# Mutating a helical minibinder against adenosylmethionine decarboxylase

A tyrosine in a loop near the N-terminus marks this site on a Bacteroidota adenosylmethionine decarboxylase. Both helices of the 67-residue starting binder reached it, and the binder also lay across target strands and a helix.

Target sequence: MDKYISTKGIHYLLDLWNCNQKILNQPNTLLNILTTCSEKLDTQVVGKCFHQFQPQGVTGILLLAESHISIHTFPEYNYASIDFYLCSTDRDATEAITWIIDQLSSQKWHIKTLVRGVF

Starting binder: GLSREEIERIGEAILDDLNRRNEATLEELEKAEIEGKITLEEYLRQAYAAGKANYEMREAVLAVLRQ

The two are predicted to dock like this:
Amino acid sequence: MDKYISTKGIHYLLDLWNCNQKILNQPNTLLNILTTCSEKLDTQVVGKCFHQFQPQGVTGILLLAESHISIHTFPEYNYASIDFYLCSTDRDATEAITWIIDQLSSQKWHIKTLVRGVF
Amino acid sequence: GLSREEIERIGEAILDDLNRRNEATLEELEKAEIEGKITLEEYLRQAYAAGKANYEMREAVLAVLRQ
Repeated sequence: MDKYISTKGIHYLLDLWNCNQKILNQPNTLLNILTTCSEKLDTQVVGKCFHQFQPQGVTGILLLAESHISIHTFPEYNYASIDFYLCSTDRDATEAITWIIDQLSSQKWHIKTLVRGVF
Repeated sequence: GLSREEIERIGEAILDDLNRRNEATLEELEKAEIEGKITLEEYLRQAYAAGKANYEMREAVLAVLRQ
């Protein structure tokens, strides 16, 4: 096995503040928003799992071909934590990320970009 | 010429430097967006471009190390 192996992982960590509180507690709406991200990334949904907590809040993951999008919402704080992991440098996530921010009506965000799996 | 061990040491140092440079670029872009000097779209597209260029440079070095 060749010891000089590098993978092509890029991780985007999104903290979205001042989101629309109602949308953050609607798992079907969140699923539809994230599914549209798969279309903007030109990739295919291969699995999903969404769970709504009491009294509120949603945790979900959308498994994409060679990638994923996960979300944890905190409607009581108008906040969502979103994780985009892309296994390829061939997909520009700009349109998917700006779509999510727009659809959640986030007015304040922090986005960190991390390179993963480098030698 | 250089020994195999010397080639690997130099190549690995170059890879470390490329990683540090890419991290610094991403941090500078992130800060610029936070400060309002660039838009979110500008940040994300430039981060994508920087990562892609860094990957290409890293692959060139890795190709030498695999020889």

Every structure and binding outcome here came from computation, with nothing measured by experiment.

## Trial 1: I34Q, Y48N, G51A and N54F

Binder I34 touched target H110, and binder Y48 met target T89, R91 and D92, while positions 51 and 54 had no stable partners. Predicted binding was stronger, making this the running best. Q34 hydrogen-bonded to the target's W109 backbone, N48 kept only target D92, and A51 brushed the surface. F54 covered target V115 and V118, plausibly burying nonpolar surface, though no mutation was tested alone.

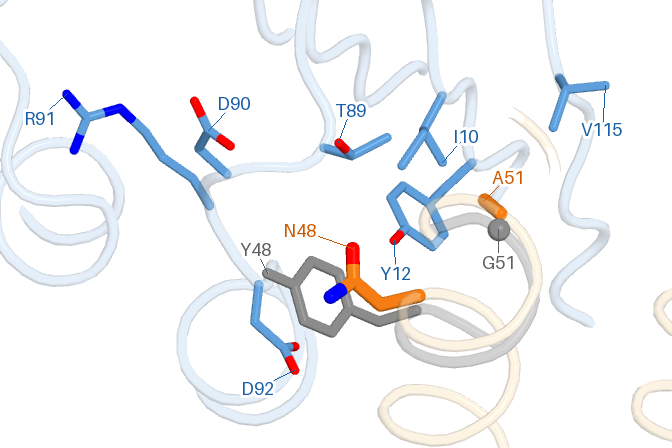
Y48N and G51A near target I10, T89, R91 and D92, with old side chains gray, new ones orange and target residues blue. The close-ups each come from a single predicted structure, whose polar contacts are dashed; the discussion ignores those that don't recur across predictions.

## Trial 2: L26S and Y55Q

Binder L26 rested on target T113. In the second helix, Y55 touched target K8, T89 and V115 and hydrogen-bonded to the G9 and R116 backbones. Predicted affinity fell sharply. Both smaller, polar replacements only grazed the target, suggesting a loss of useful packing.

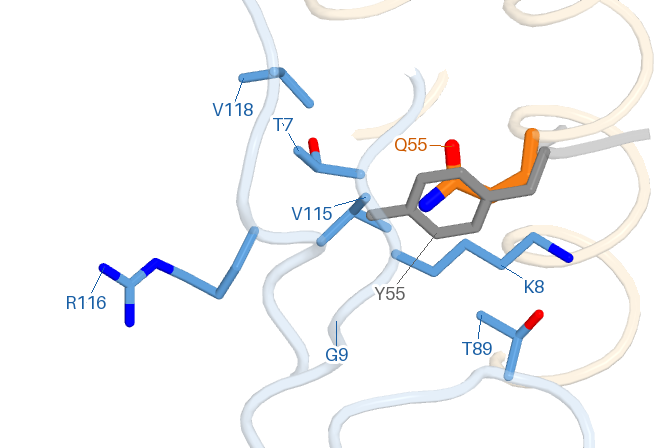
Y55Q beside target K8, G9, V115 and R116.

## Trial 3: E41R and Y55F

Binder E41 lay against T94 in the target helix, and binder Y55 spanned target K8, T89 and V115. The pair was expected to help and was carried forward. R41 formed a salt bridge with target E95 and a hydrogen bond to T98, plausibly suiting this acidic patch. F55 kept the ring's packing and added target V118, so the hydroxyl's bonds appeared dispensable.

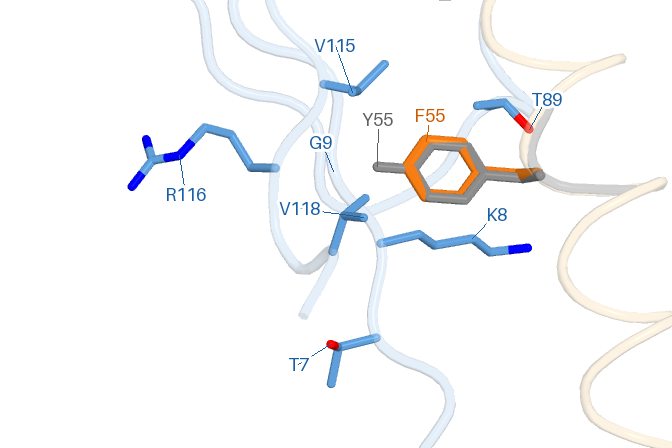
Y55F among target K8, T89, V115 and V118.

## Trial 4: E8L and L40F

Binder E8 paired with target K3 and touched Y4, while binder L40 met target T98 and W109. The variant was a much poorer predicted binder. L8 lost the salt bridge. F40 reached more residues, including target I97 and I101, but binder E30 and Q34 lost strand contacts, perhaps displaced by the added bulk.

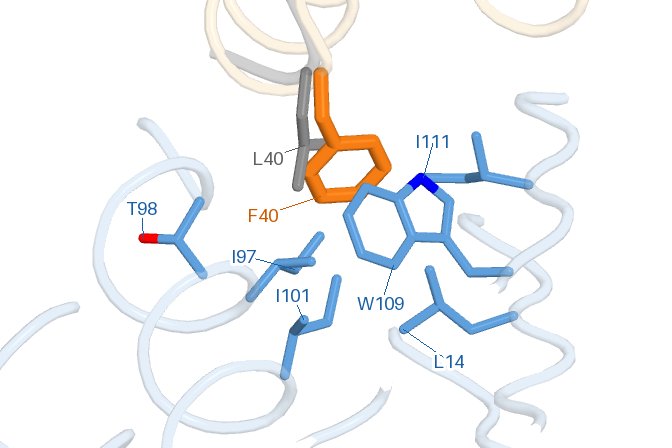
L40F near target I97, T98, I101 and W109.

## Trial 5: R4H and E8M

Early in the first helix, binder R4 skimmed target Y4 and binder E8 paired with target K3. Predicted binding weakened. H4 made no lasting contact, and M8 retained only the packing against target Y4. Losing the charge pair was a likely cost.

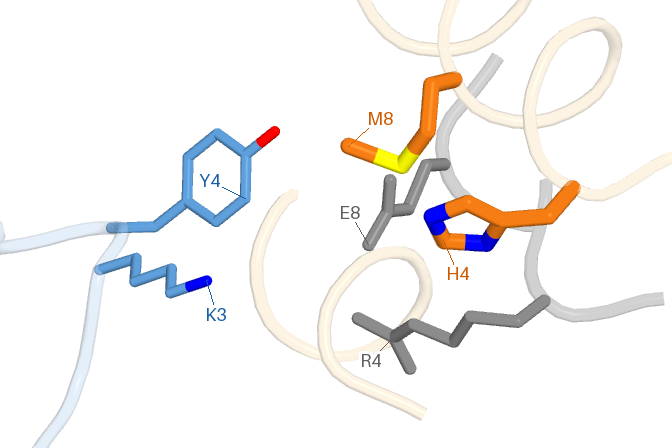
E8M and R4H beside target K3 and Y4.

## Trial 6: Q34E, F55I, R58Q and R66Q

Binder Q34 met target W109 and H110, binder F55 and R58 shared target V118, and binder R66 hydrogen-bonded to the target's Y4 backbone. Together the mutations were expected to hurt greatly. E34 bonded to target H110 and Q58 kept its packing, but I55 lost target V118 and Q66 disengaged. Binder E8 and E12 also lost contacts, suggesting a looser hold on the target's N-terminal loop.

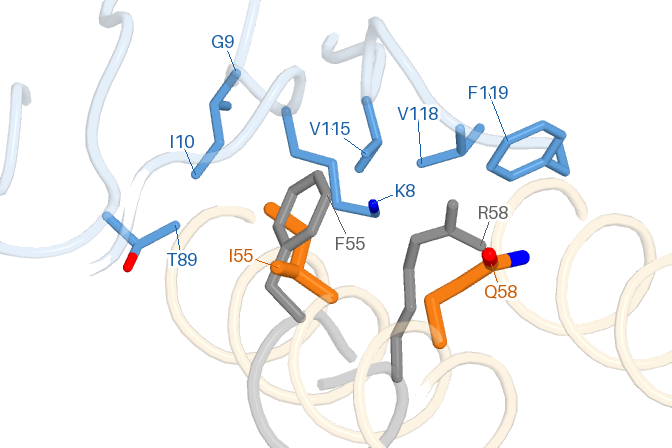
F55I and R58Q near target K8, V115 and V118.

## Trial 7: E12F and E30Q

Binder E12 hydrogen-bonded to target Y4, and binder E30 engaged target H110 and K112. Predicted affinity dropped. F12 touched the tyrosine without bonding to it. Q30 bonded to target H110 and the I111 backbone but lost the K112 salt bridge, so either carboxylate may have mattered.

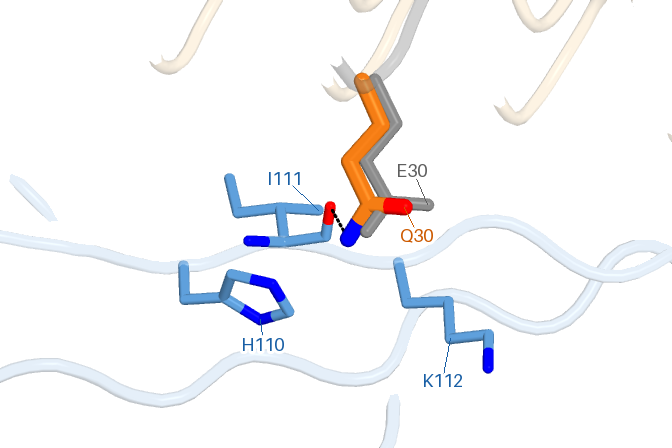
E30Q beside target H110, I111 and K112.

## Trial 8: D17E and E42Q

Neither D17 in the binder's first helix nor E42 in its second had a steady target partner. Predicted affinity rose, and the variant became the running best. The new residues also stayed off the target. Binder R45 regained a salt bridge with target D92, but direct contacts did not explain the gain.

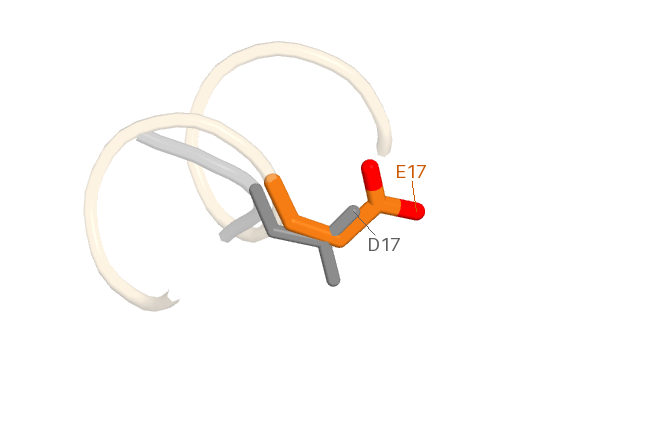
D17E, with no target residue close enough to draw.

## Trial 9: E33Q and L44N

Binder E33 hydrogen-bonded to target W109, while binder L44 nestled among target Y12, T94 and I97. Predicted binding was far weaker, and the binder could not be placed reliably. A polar amide may have been ill suited to the leucine's largely nonpolar niche.

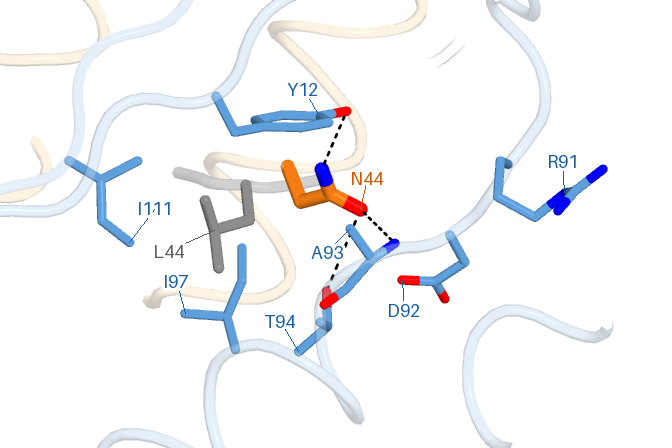
L44N near target Y12, T94 and I97.

## Trial 10: N19D and Y43A

Binder N19 grazed target V118. Binder Y43 lay on target I111 and hydrogen-bonded to the strand at I111 and T113. This was a poorer predicted binder. D19 remained marginal and A43 no longer reached the strand, making the missing tyrosine the likelier cause.

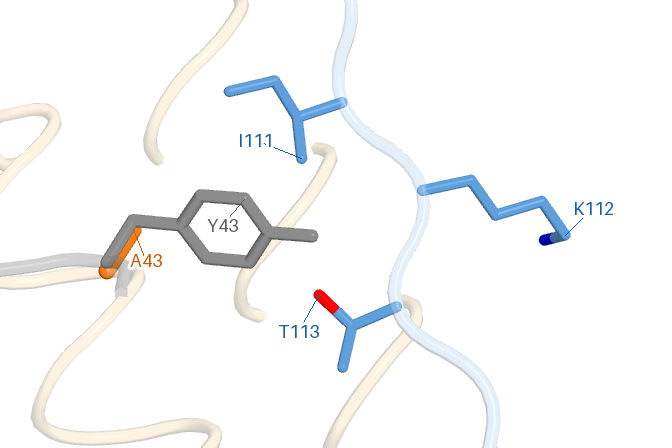
Y43A beside target I111, K112 and T113.

## Trial 11: L40E and N48A

In the second helix, L40 touched target T98 and W109, and N48 touched target D92. Predicted affinity fell steeply. E40 kept only target W109, and A48 merely brushed target Y12. Placing a charge in hydrophobic surroundings probably contributed.

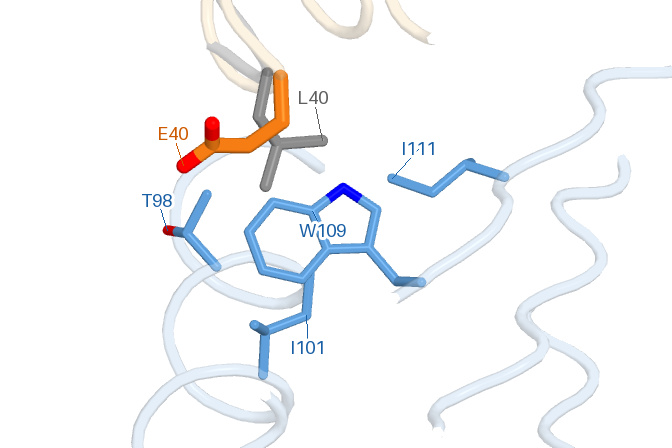
L40E near target T98, I101 and W109.

## Trial 12: E8N, A51G, F54R and L62A

Binder E8 and L62 flanked target Y4, binder A51 touched target I10, and binder F54 covered target V115 and V118. Much weaker binding was predicted. R54 still reached both valines, but G51 made only glancing contact. N8 and A62 left the tyrosine, as did binder E12 and L65, suggesting that these contacts depended on one another.

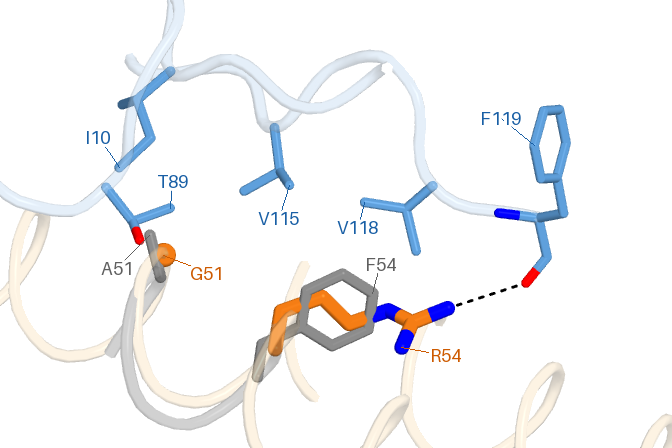
F54R and A51G near target I10, V115 and V118.

## Trial 13: K52L and L65I

Binder K52 leaned on target T89, and binder L65 on target Y4. These mutations were expected to hurt. L52 preserved its contact, whereas I65 did not, and binder E8 and E12 lost bonds to the N-terminal loop. Isoleucine's branching may have fitted poorly there.

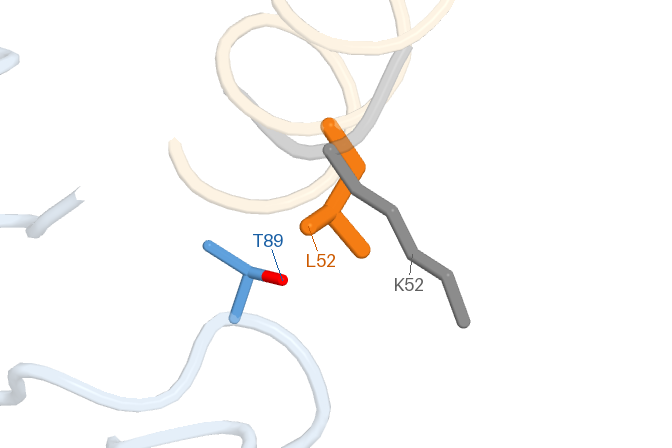
K52L beside target T89.

## Trial 14: E12D and N22F

Binder E12 both touched and hydrogen-bonded to target Y4, while binder N22 skimmed target V115. A far poorer predicted binder resulted. The shorter D12 traded the tyrosine for a salt bridge with target K3. F22 settled against the valine, but binder E30, Y43 and A47 lost strand contacts, possibly through a shift in the fit.

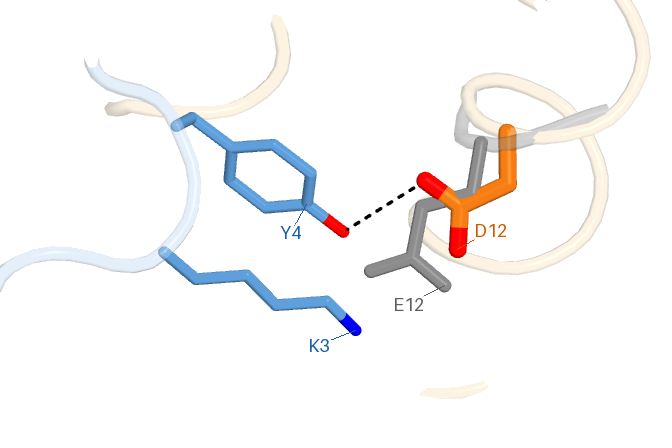
E12D beside target K3 and Y4.

## Trial 15: N19R and F55L

Binder N19 lightly touched target V118, and binder F55 met target K8, T89, V115 and V118. Predicted affinity declined. R19 made firmer contact, but L55 retained only target V115, suggesting that leucine could not cover the ring's footprint.

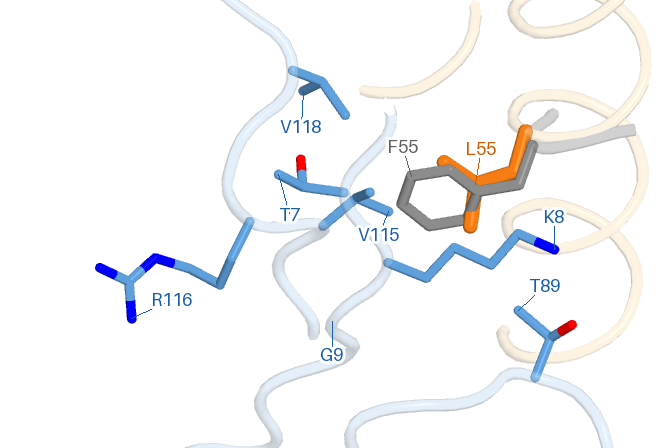
F55L among target K8, T89, V115 and V118.

## Trial 16: L44K and R58K

Binder L44 sat among target Y12, T94 and I97, while binder R58 met target V118 and the F119 backbone. The pair was expected to hurt severely. No dependable binding arrangement emerged, leaving the new contacts unknown. As with asparagine, burying a polar group at position 44 was a plausible cause.

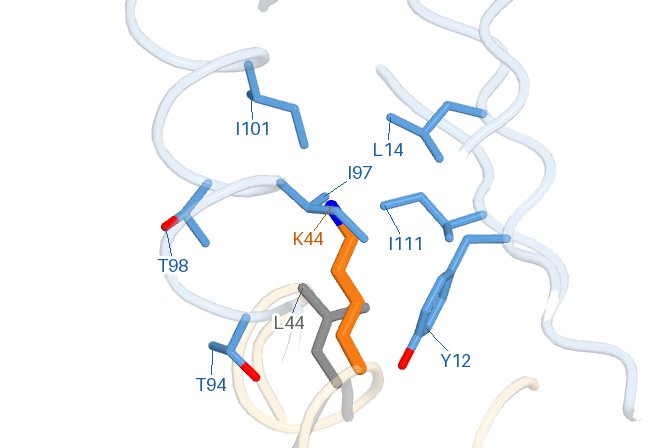
L44K, overlaid on the earlier design's pose, near target Y12, T94 and I97.

## Trial 17: E8Q and Y43F

Binder E8 formed a salt bridge with target K3, and binder Y43 hydrogen-bonded to target I111 and T113. Predicted binding became much weaker. Q8 bonded to target Y4 instead, and F43 stayed against target I111 without the hydrogen bonds. The missing charge and hydroxyl could each have contributed.

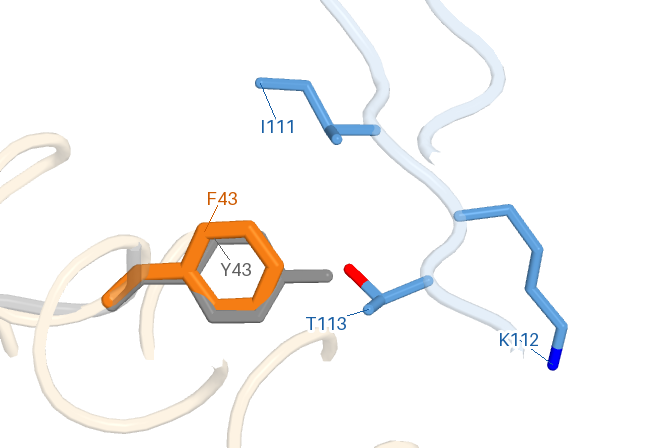
Y43F beside target I111, K112 and T113.

## Trial 18: E8G and L26M

Binder E8 engaged target K3 and Y4, and binder L26 touched target T113. Predicted affinity fell below that of the running best. M26 preserved its contact while G8 scarcely reached the tyrosine, again pointing to the lost glutamate.

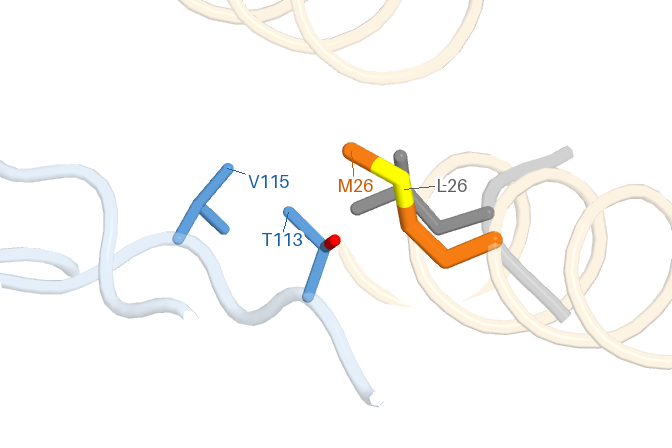
L26M near target T113 and V115.

## The final design and what the target favored

The overall best came from trial 8 and was a far better predicted binder than the start, with a confidently modelled interface. It carried D17E, I34Q, E41R, E42Q, Y48N, G51A, N54F and Y55F.

Final binder: GLSREEIERIGEAILDELNRRNEATLEELEKAEQEGKITLRQYLRQANAAAKAFFEMREAVLAVLRQ

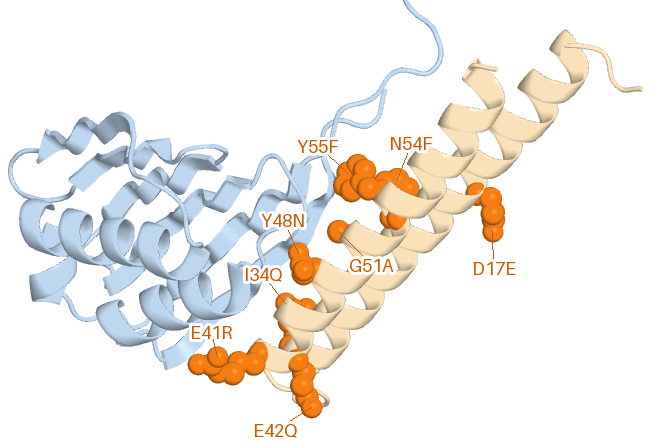
The final complex, with the target pale blue, the binder pale orange and side chains that differ from the start as orange spheres.

Because mutations always came in groups, preferences at single positions remain inferences. Around target K3 and Y4, the predictions favored binder glutamates at 8 and 12, leucines at 62 and 65, and arginine at 66. Along the target strand from H110 to T113, they favored an acid at binder position 30 and a tyrosine, with its hydroxyl, at 43.

On the binder's second helix, the predictions favored leucines at 40 and 44, aromatic rings at 54 and 55 over target V115 and V118, and arginines at 41 and 45 facing the acidic patch of target D92 and E95. They disfavored variants that removed the charge at 8, put polar groups at 40 or 44, enlarged 40 to a ring, or gave up the ring at 55.